Supplementary Note: Sequential substitutions in a three-helix minibinder against a GNAT-family N-acetyltransferase

The target was a GNAT family N-acetyltransferase from Hyellaceae, possibly one domain of a longer protein. Enzymes of this family typically transfer an acetyl group from acetyl-coenzyme A to an amine. Every structure and every verdict on binding given here was computed; nothing was measured.

Target sequence: MRIIKESNIKLIEYNSAEFQQACQLRYELFFAEHSLPWHIVQDESQADYFHAAILIKNSVVAYGQLVPQDNSVYQISQMVVKPGYQGQNLGSKILLCLIDRAKSAKAIALTLHARTTAVGFYQRFGFQTHGTEFLSATTGIPHITMNKSLSSSLL

Starting binder, 86 residues: MTFEEQRKEFIKKAKKIVKAYLKQYQKKKNAHQNVNLSDMIMDLMEEMFSMLDSIVPESDPNYKKFKKLAQKFLRIFYKLVKKLRK

Predicted complex (target, then binder):
Amino acid sequence: MRIIKESNIKLIEYNSAEFQQACQLRYELFFAEHSLPWHIVQDESQADYFHAAILIKNSVVAYGQLVPQDNSVYQISQMVVKPGYQGQNLGSKILLCLIDRAKSAKAIALTLHARTTAVGFYQRFGFQTHGTEFLSATTGIPHITMNKSLSSSLL
Amino acid sequence: MTFEEQRKEFIKKAKKIVKAYLKQYQKKKNAHQNVNLSDMIMDLMEEMFSMLDSIVPESDPNYKKFKKLAQKFLRIFYKLVKKLRK
């Protein structure tokens, strides 16, 4: 059996031990250097999200969120792979898990905000750039909205 | 450009950036939309540090002081958002 590593990917519950590890991973990578509050990675609204993680030896090494939006649309966000585990397609496995979950939730589309350097990655999974939503216009790096239609191949 | 000139320009731009993100947060909250605070703060961080780098070279002896000031503006944003959630 060559694909048993996918058995380590799972949806995890808000406030589970695995979710706490995912929060720690995100905090250490994105927010700790700036002394920002822990609540940023574990606020109450995240109880309504779907959370996917990959565990190796009981440790979370990759994570991503599926966030409900209006009109049967879901947003993918907070994608992370632990340093030292990159280059093993873990981000791809998380992304596919979230796409499958969105389909099971009857989503009609997925959206995300991508950094320029990540556009190519998401394009390989059928996301296309969509030039409308702009979070910052002052002098910051542009964020590009990317969308994927989930219109059923059954239709 | 003197330290005081850099400081004035930085503070002016940092306030403008924080204000823009607060306005965006308020607009989404008023529309009853989900606000992913982690995503918004990551976007704010990227814009804030890009602005810092445009004013102060990383080789400048005062760069670390401005970096700490930028971090203070990030925490100010978070405190203001927390107040608005109440």

The starting design was modelled with its second and third helices, and the loop before the second, against the target. In that loop, the Asn34 side chain hydrogen-bonded to the backbone of target Pro68, and Asn36 to target Gln65 and Ser77. On helix 2, Asp39 hydrogen-bonded to target Ser77 and Gln78, while Ile41, Met42 and Met45 covered an apolar patch around target Phe30, Phe31 and Ile40. Glu46 formed a salt bridge with target Arg115, and Phe49 lay on target His34. On helix 3, Lys67 paired with target Glu33, Gln71 and Arg75 hydrogen-bonded around target Glu33 and His34, and Tyr78 covered target Pro37 and Ile40 while hydrogen-bonding to His39. Each candidate below was built on the incumbent, the best design up to that point.

1. The first candidate combined Asn34 to Lys, Gln71 to Met and Arg75 to Ile. Asn34 had bonded to the backbone of target Pro68, Gln71 to His34 and the backbone of Glu33, and Arg75 to the backbone of His34. Together these substitutions were predicted to leave a much weaker binder, and the incumbent was kept. The model could not place the candidate reliably, so its new contacts cannot be read. Replacing two polar side chains with apolar ones beside polar target groups may have contributed.

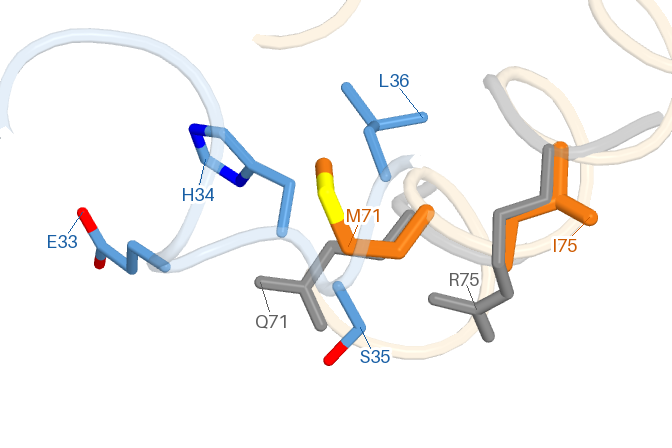
Close-up of Gln71 to Met and Arg75 to Ile, with the variant laid onto the earlier design's pose; old side chains are gray, new ones orange, and target residues Glu33, His34, Ser35 and Leu36 blue. Here and below, any dashes link polar atoms that lie close in one sampled model; the text follows the consensus of the predictions, so the two can differ.

2. The next candidate carried Asn34 to Phe, Tyr78 to Phe and Arg85 to Phe. Asn34 and Tyr78 made the contacts described above; Arg85, late in helix 3, only grazed target Asp43. Predicted affinity for the trio showed a decline from the incumbent, which was retained. Phe34 made little contact with Pro68, Phe85 made none that lasted, and Leu74 came away from target Leu36. Phe78 still covered Pro37, His39 and Ile40 but, lacking a hydroxyl, could not hydrogen-bond to His39, a plausible part of the loss.

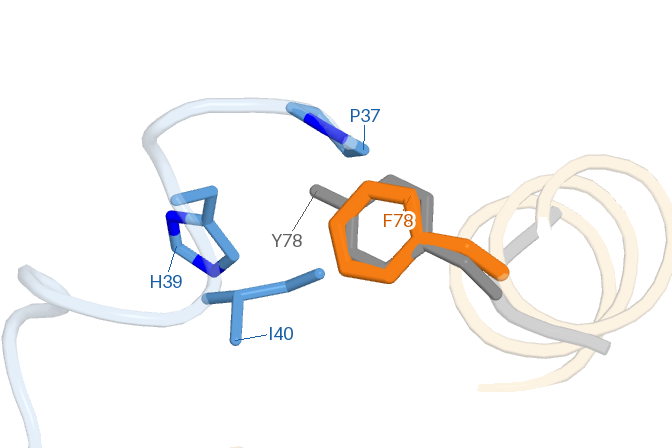
Close-up of Tyr78 to Phe, with target residues Pro37, His39 and Ile40.

3. Here Ile17 to Leu, Met45 to Gln and Arg75 to Thr were combined. Ile17, on helix 1, had no steady target contact; Met45 packed against target Phe31, His34 and Leu36; Arg75 held the backbone of His34. The set was expected to be a downgrade to binding, and the incumbent stood. Gln45 bonded to the backbone of Phe30 but left Phe31, Thr75 made only slight contact with Pro37, and Gln71 lost both its hydrogen bonds. New salt bridges from Lys82 to target Asp43 and Glu44 did not offset this in the prediction. A polar side chain probably suited the apolar surface at Phe31 poorly.

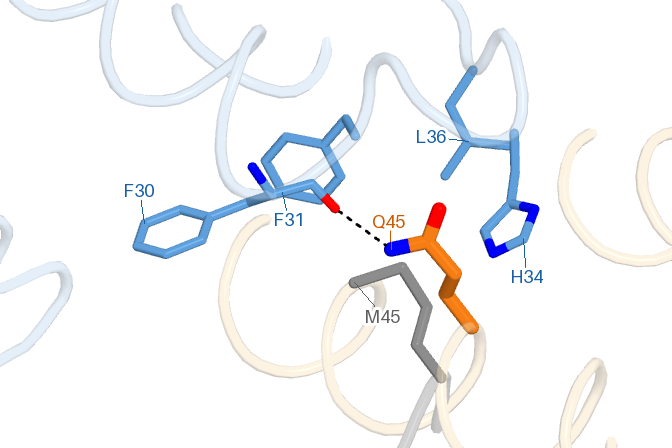
Close-up of Met45 to Gln, with target residues Phe30, Phe31, His34 and Leu36.

4. This candidate brought Ile17 to Thr, Gln33 to Arg and Asp39 to Glu. Ile17 touched nothing, Gln33 lay at the margin of target Asp70, and Asp39 hydrogen-bonded to Ser77 and Gln78. It was predicted to be a weaker binder, and the incumbent was unchanged. Glu39 kept the bond to Ser77 but lost the one to Gln78, while Arg33 gained little. The charge at position 39 was the same, so the extra length of glutamate may have mattered.

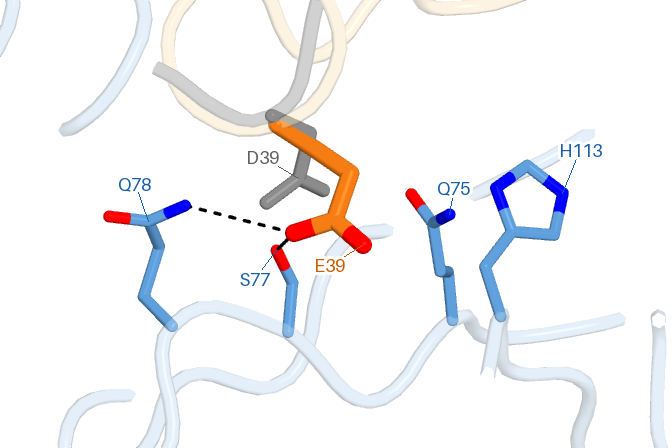
Close-up of Asp39 to Glu, with target residues Gln75, Ser77, Gln78 and His113.

5. Leu37 to Met, Asp43 to Tyr and Tyr78 to Phe came next. Leu37 had slight contact with target Asp43, binder Asp43 hydrogen-bonded to target His143, and Tyr78 made its usual contacts. Predicted affinity showed no real departure from the incumbent, which was kept. Tyr43 spread over target His113, Leu135 and His143, and Glu47 gained contacts with Thr139 and Ile141, whereas Phe78 lost the bond to His39. These gains and losses may have roughly cancelled.

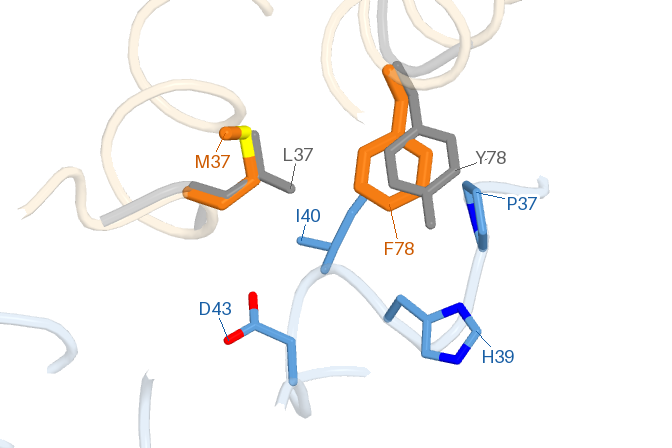
Close-up of Tyr78 to Phe and Leu37 to Met, with target residues Pro37, His39, Ile40 and Asp43.

6. The sixth candidate contained Asn36 to Ile, Leu37 to Ile and Lys82 to Met. Asn36 had hydrogen-bonded to target Gln65 and Ser77; Leu37 and Lys82 had only marginal contacts. The combination was predicted to be an upgrade to binding and became the incumbent, all three substitutions being carried forward. Ile36 packed against Val67, Gln75 and Ser77, and the Asn34 backbone gained a hydrogen bond to Gln69. Since neither residue 37 nor 82 kept a steady contact, the apolar match between Ile36 and Val67 is the likeliest contributor, though it was not tested alone.

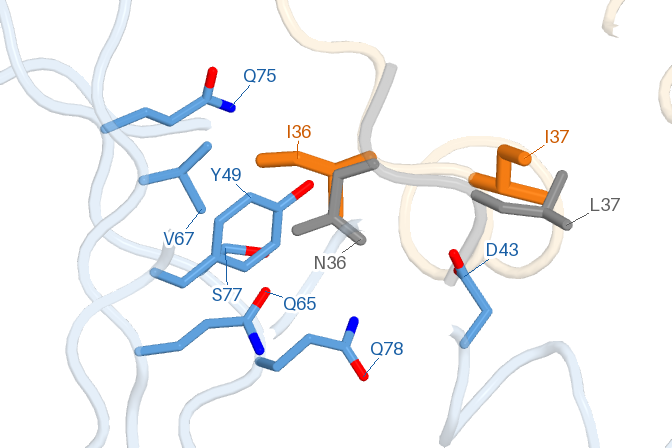
Close-up of Asn36 to Ile and Leu37 to Ile, with target residues Asp43, Tyr49, Gln65, Val67, Gln75, Ser77 and Gln78.

7. Ile17 to Met was tried alone, at a helix 1 position without steady target contact. It was predicted to leave an equally good binder, and the incumbent was not replaced. Met17 also touched nothing on the target. Glu47 lost its packing on Ile141, apparently at little cost.

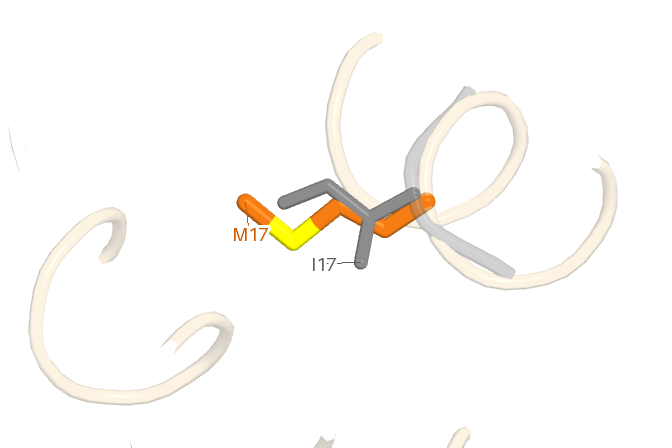
Close-up of Ile17 to Met, with no target residue near enough to be drawn.

8. Glu47 to Leu was also a single substitution; Glu47 had packed against target Ile141. Predicted affinity declined from the incumbent, which was kept. Leu47 moved to Thr139, while Asn34 lost its bonds to Pro68 and Gln69 and Ile36 lost Val67. The loss of these loop contacts fits the weaker prediction, but the contacts do not show why a change at position 47 should disturb them.

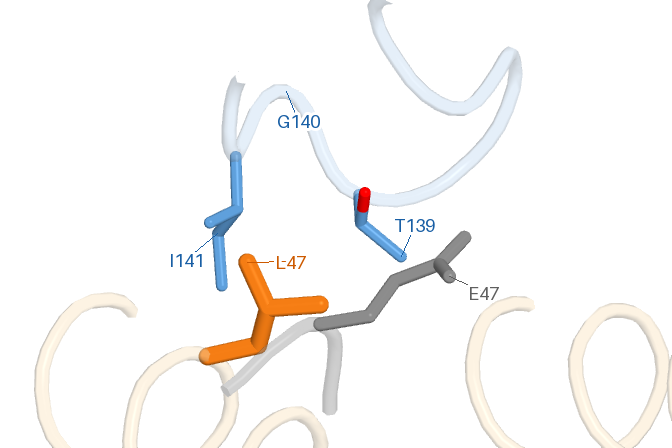
Close-up of Glu47 to Leu, with target residues Thr139, Gly140 and Ile141.

9. Asp43 to Asn, Leu74 to Arg and Tyr78 to Phe were combined. In the incumbent Asp43 only skimmed His143, Leu74 packed on Leu36, and Tyr78 covered Pro37 and Ile40. The trio was expected to be a severe downgrade to binding, so the incumbent remained. No dependable placement emerged, leaving the contacts unknown. Putting a charged arginine where leucine had met target Leu36 is one plausible cause.

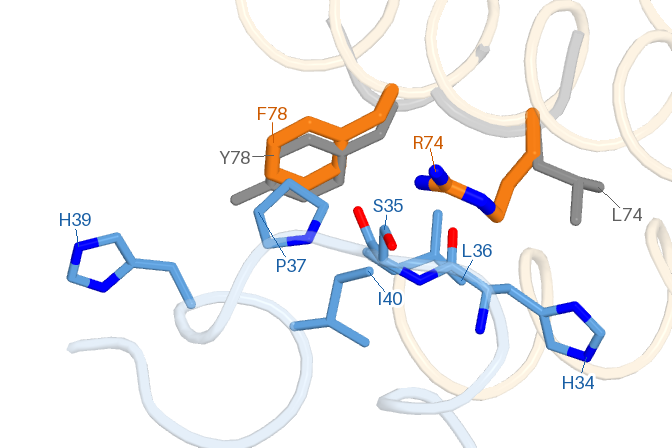
Close-up of Tyr78 to Phe and Leu74 to Arg, with the variant laid onto the earlier design's pose and target residues His34, Ser35, Leu36, Pro37, His39 and Ile40.

10. This candidate joined Ile36 to Met, Ser38 to Leu and Tyr78 to Ser. Ile36 packed on Val67, Gln75 and Ser77; Ser38 touched Ile40 and hydrogen-bonded to Gln78; Tyr78 covered Pro37 and Ile40. It was predicted to be a weaker binder, and the incumbent held. Leu38 reached Phe31, Ile40, Val41 and Gln78, yet Ile41 lost Phe31, Met36 lost Ser77, and Ser78 kept only Pro37. The small, polar serine probably could not replace the aromatic surface of tyrosine.

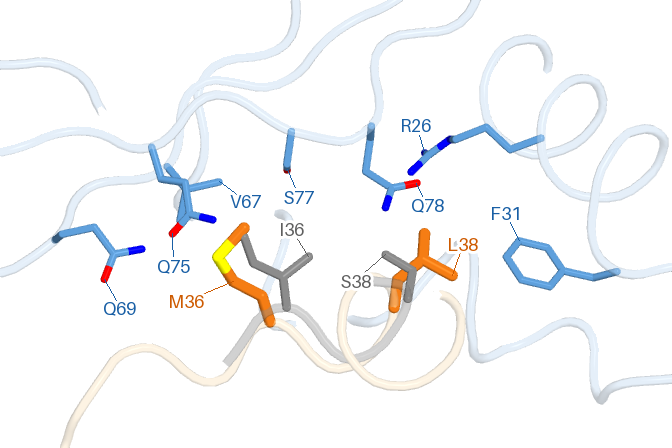
Close-up of Ser38 to Leu and Ile36 to Met, with target residues Arg26, Phe31, Val67, Gln69, Gln75, Ser77 and Gln78.

11. Lys28 to Gln was tested alone on helix 1, where Lys28 had no steady target contact. Predicted affinity did not depart from the incumbent, which stayed in place. Gln28 made no steady contact either, consistent with a position outside the interface.

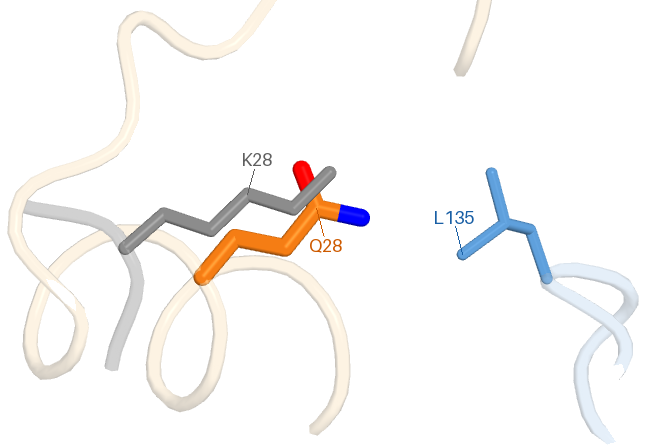
Close-up of Lys28 to Gln, with target residue Leu135.

12. Ser38 to Ala was a single substitution at the start of helix 2, where Ser38 packed on Ile40 and hydrogen-bonded to Gln78. It was predicted to be an upgrade to binding and became the incumbent. Ala38 packed on Gln78, and Leu74 gained contact with His34. The contacts alone do not clearly explain the gain, since a hydrogen bond was lost; a small side chain with no polar group to satisfy may simply have suited this spot.

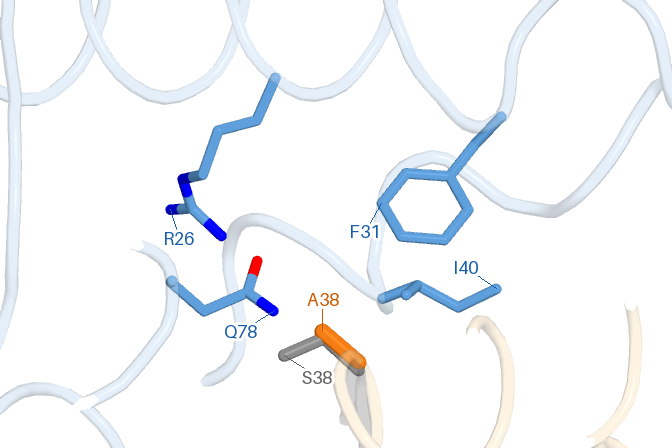
Close-up of Ser38 to Ala, with target residues Arg26, Phe31, Ile40 and Gln78.

13. Ile17 to Met returned with Met45 to Ile and Glu46 to Asp. Ile17 still touched nothing, Met45 packed on Phe31 and His34, and Glu46 paired with Arg115. The trio was predicted to leave a stronger binder and became the incumbent with all three substitutions. Ile45 kept both contacts and Asp46 kept the salt bridge, while Asp43 and Lys67 packed more closely on target His143 and Glu33. Because Met17 had looked neutral alone, positions 45 and 46 probably account for the gain, but they were not separated.

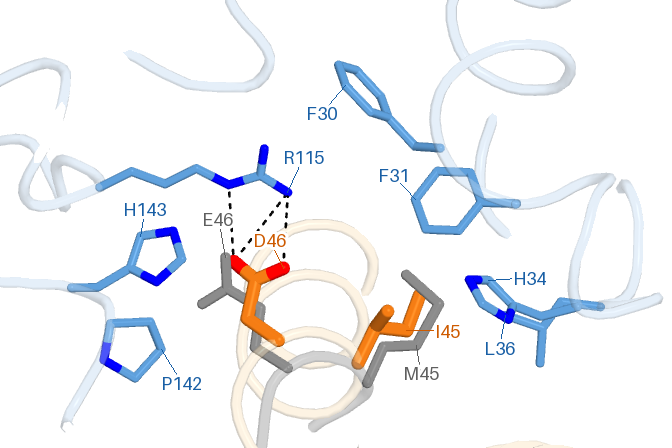
Close-up of Met45 to Ile and Glu46 to Asp, with target residues Phe30, Phe31, His34, Leu36, Arg115, Pro142 and His143.

14. Phe49 to Ala removed, on its own, the aromatic ring that lay on target His34. Predicted affinity declined from the incumbent, which was kept. Ala49 reached nothing. Asn34 exchanged its bonds to Pro68 and Gln69 for others to target Asp43 and the backbone of Ile40, and Ile36 left Val67. Loss of the large aromatic surface against His34 is the likely reason.

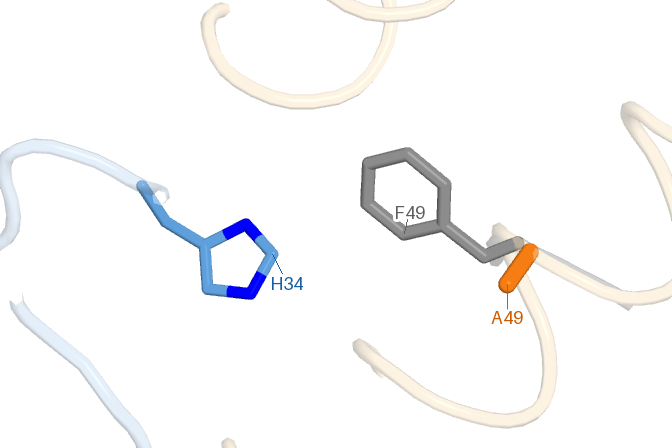
Close-up of Phe49 to Ala, with target residue His34.

15. Ile41 to Met, Phe49 to Leu and Leu74 to Met were made together. Ile41 packed on Phe31 and Ile40; Phe49 and Leu74 both packed on His34. The set was expected to be a downgrade to binding, and the incumbent was retained. The binder settled in a shifted position: Met41 met Leu36 instead, Leu49 made only slight contact with His34, and Met74 stayed on it. Binder His32 gained Tyr49 and Val67, but Asn34 lost Pro68 and Gln69, and Ile36 lost Val67. The smaller, non-aromatic Leu49 may have contributed.

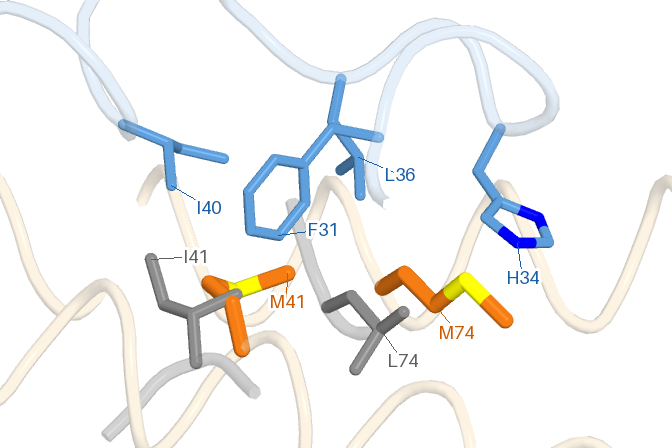
Close-up of Ile41 to Met and Leu74 to Met, with target residues Phe31, His34, Leu36 and Ile40.

The best design overall was therefore the candidate from paragraph 13. It differed from the start by Ile17 to Met, Asn36 to Ile, Leu37 to Ile, Ser38 to Ala, Met45 to Ile, Glu46 to Asp and Lys82 to Met, and was predicted to bind far more strongly than the start.

Final binder sequence: MTFEEQRKEFIKKAKKMVKAYLKQYQKKKNAHQNVIIADMIMDLIDEMFSMLDSIVPESDPNYKKFKKLAQKFLRIFYKLVMKLRK

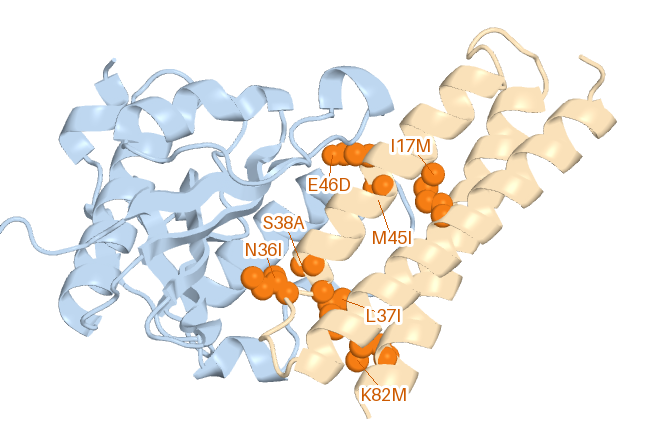
The whole final complex, with the target pale blue, the binder pale orange, and side chains that differ from the start shown as orange spheres.

What this target wants from a binder, as far as the predictions go, was an apolar core edged by well-placed polar groups. They favored isoleucine at position 36 against target Val67, and small alanine at 38, the one gain isolated to a single substitution. Apolar residues at 41, 42 and 45 suited the Phe30, Phe31 and Ile40 patch; glutamine at 45 appeared only in a weaker combination. Phenylalanine at 49 was well supported, since alanine alone was predicted to weaken binding.

Among polar positions, the predictions favored aspartate at 39 for Ser77 and Gln78, an acid at 46 for Arg115, and Lys67 for Glu33. Keeping Asn34, Gln71 and Arg75 also seemed prudent, although their replacements were tested only in groups. Glutamate at 47 was favored over leucine, for reasons the contacts leave open. Tyrosine at 78 remained the safer choice: phenylalanine appeared in one neutral and two weaker combinations, serine in one weaker one. Leucine at 74 was likewise never bettered, but never tested alone. The main things to avoid were charge or polarity against the apolar patch and loss of the aromatic ring over His34. Helix 1 positions 17 and 28, which do not touch the target, offered little to gain.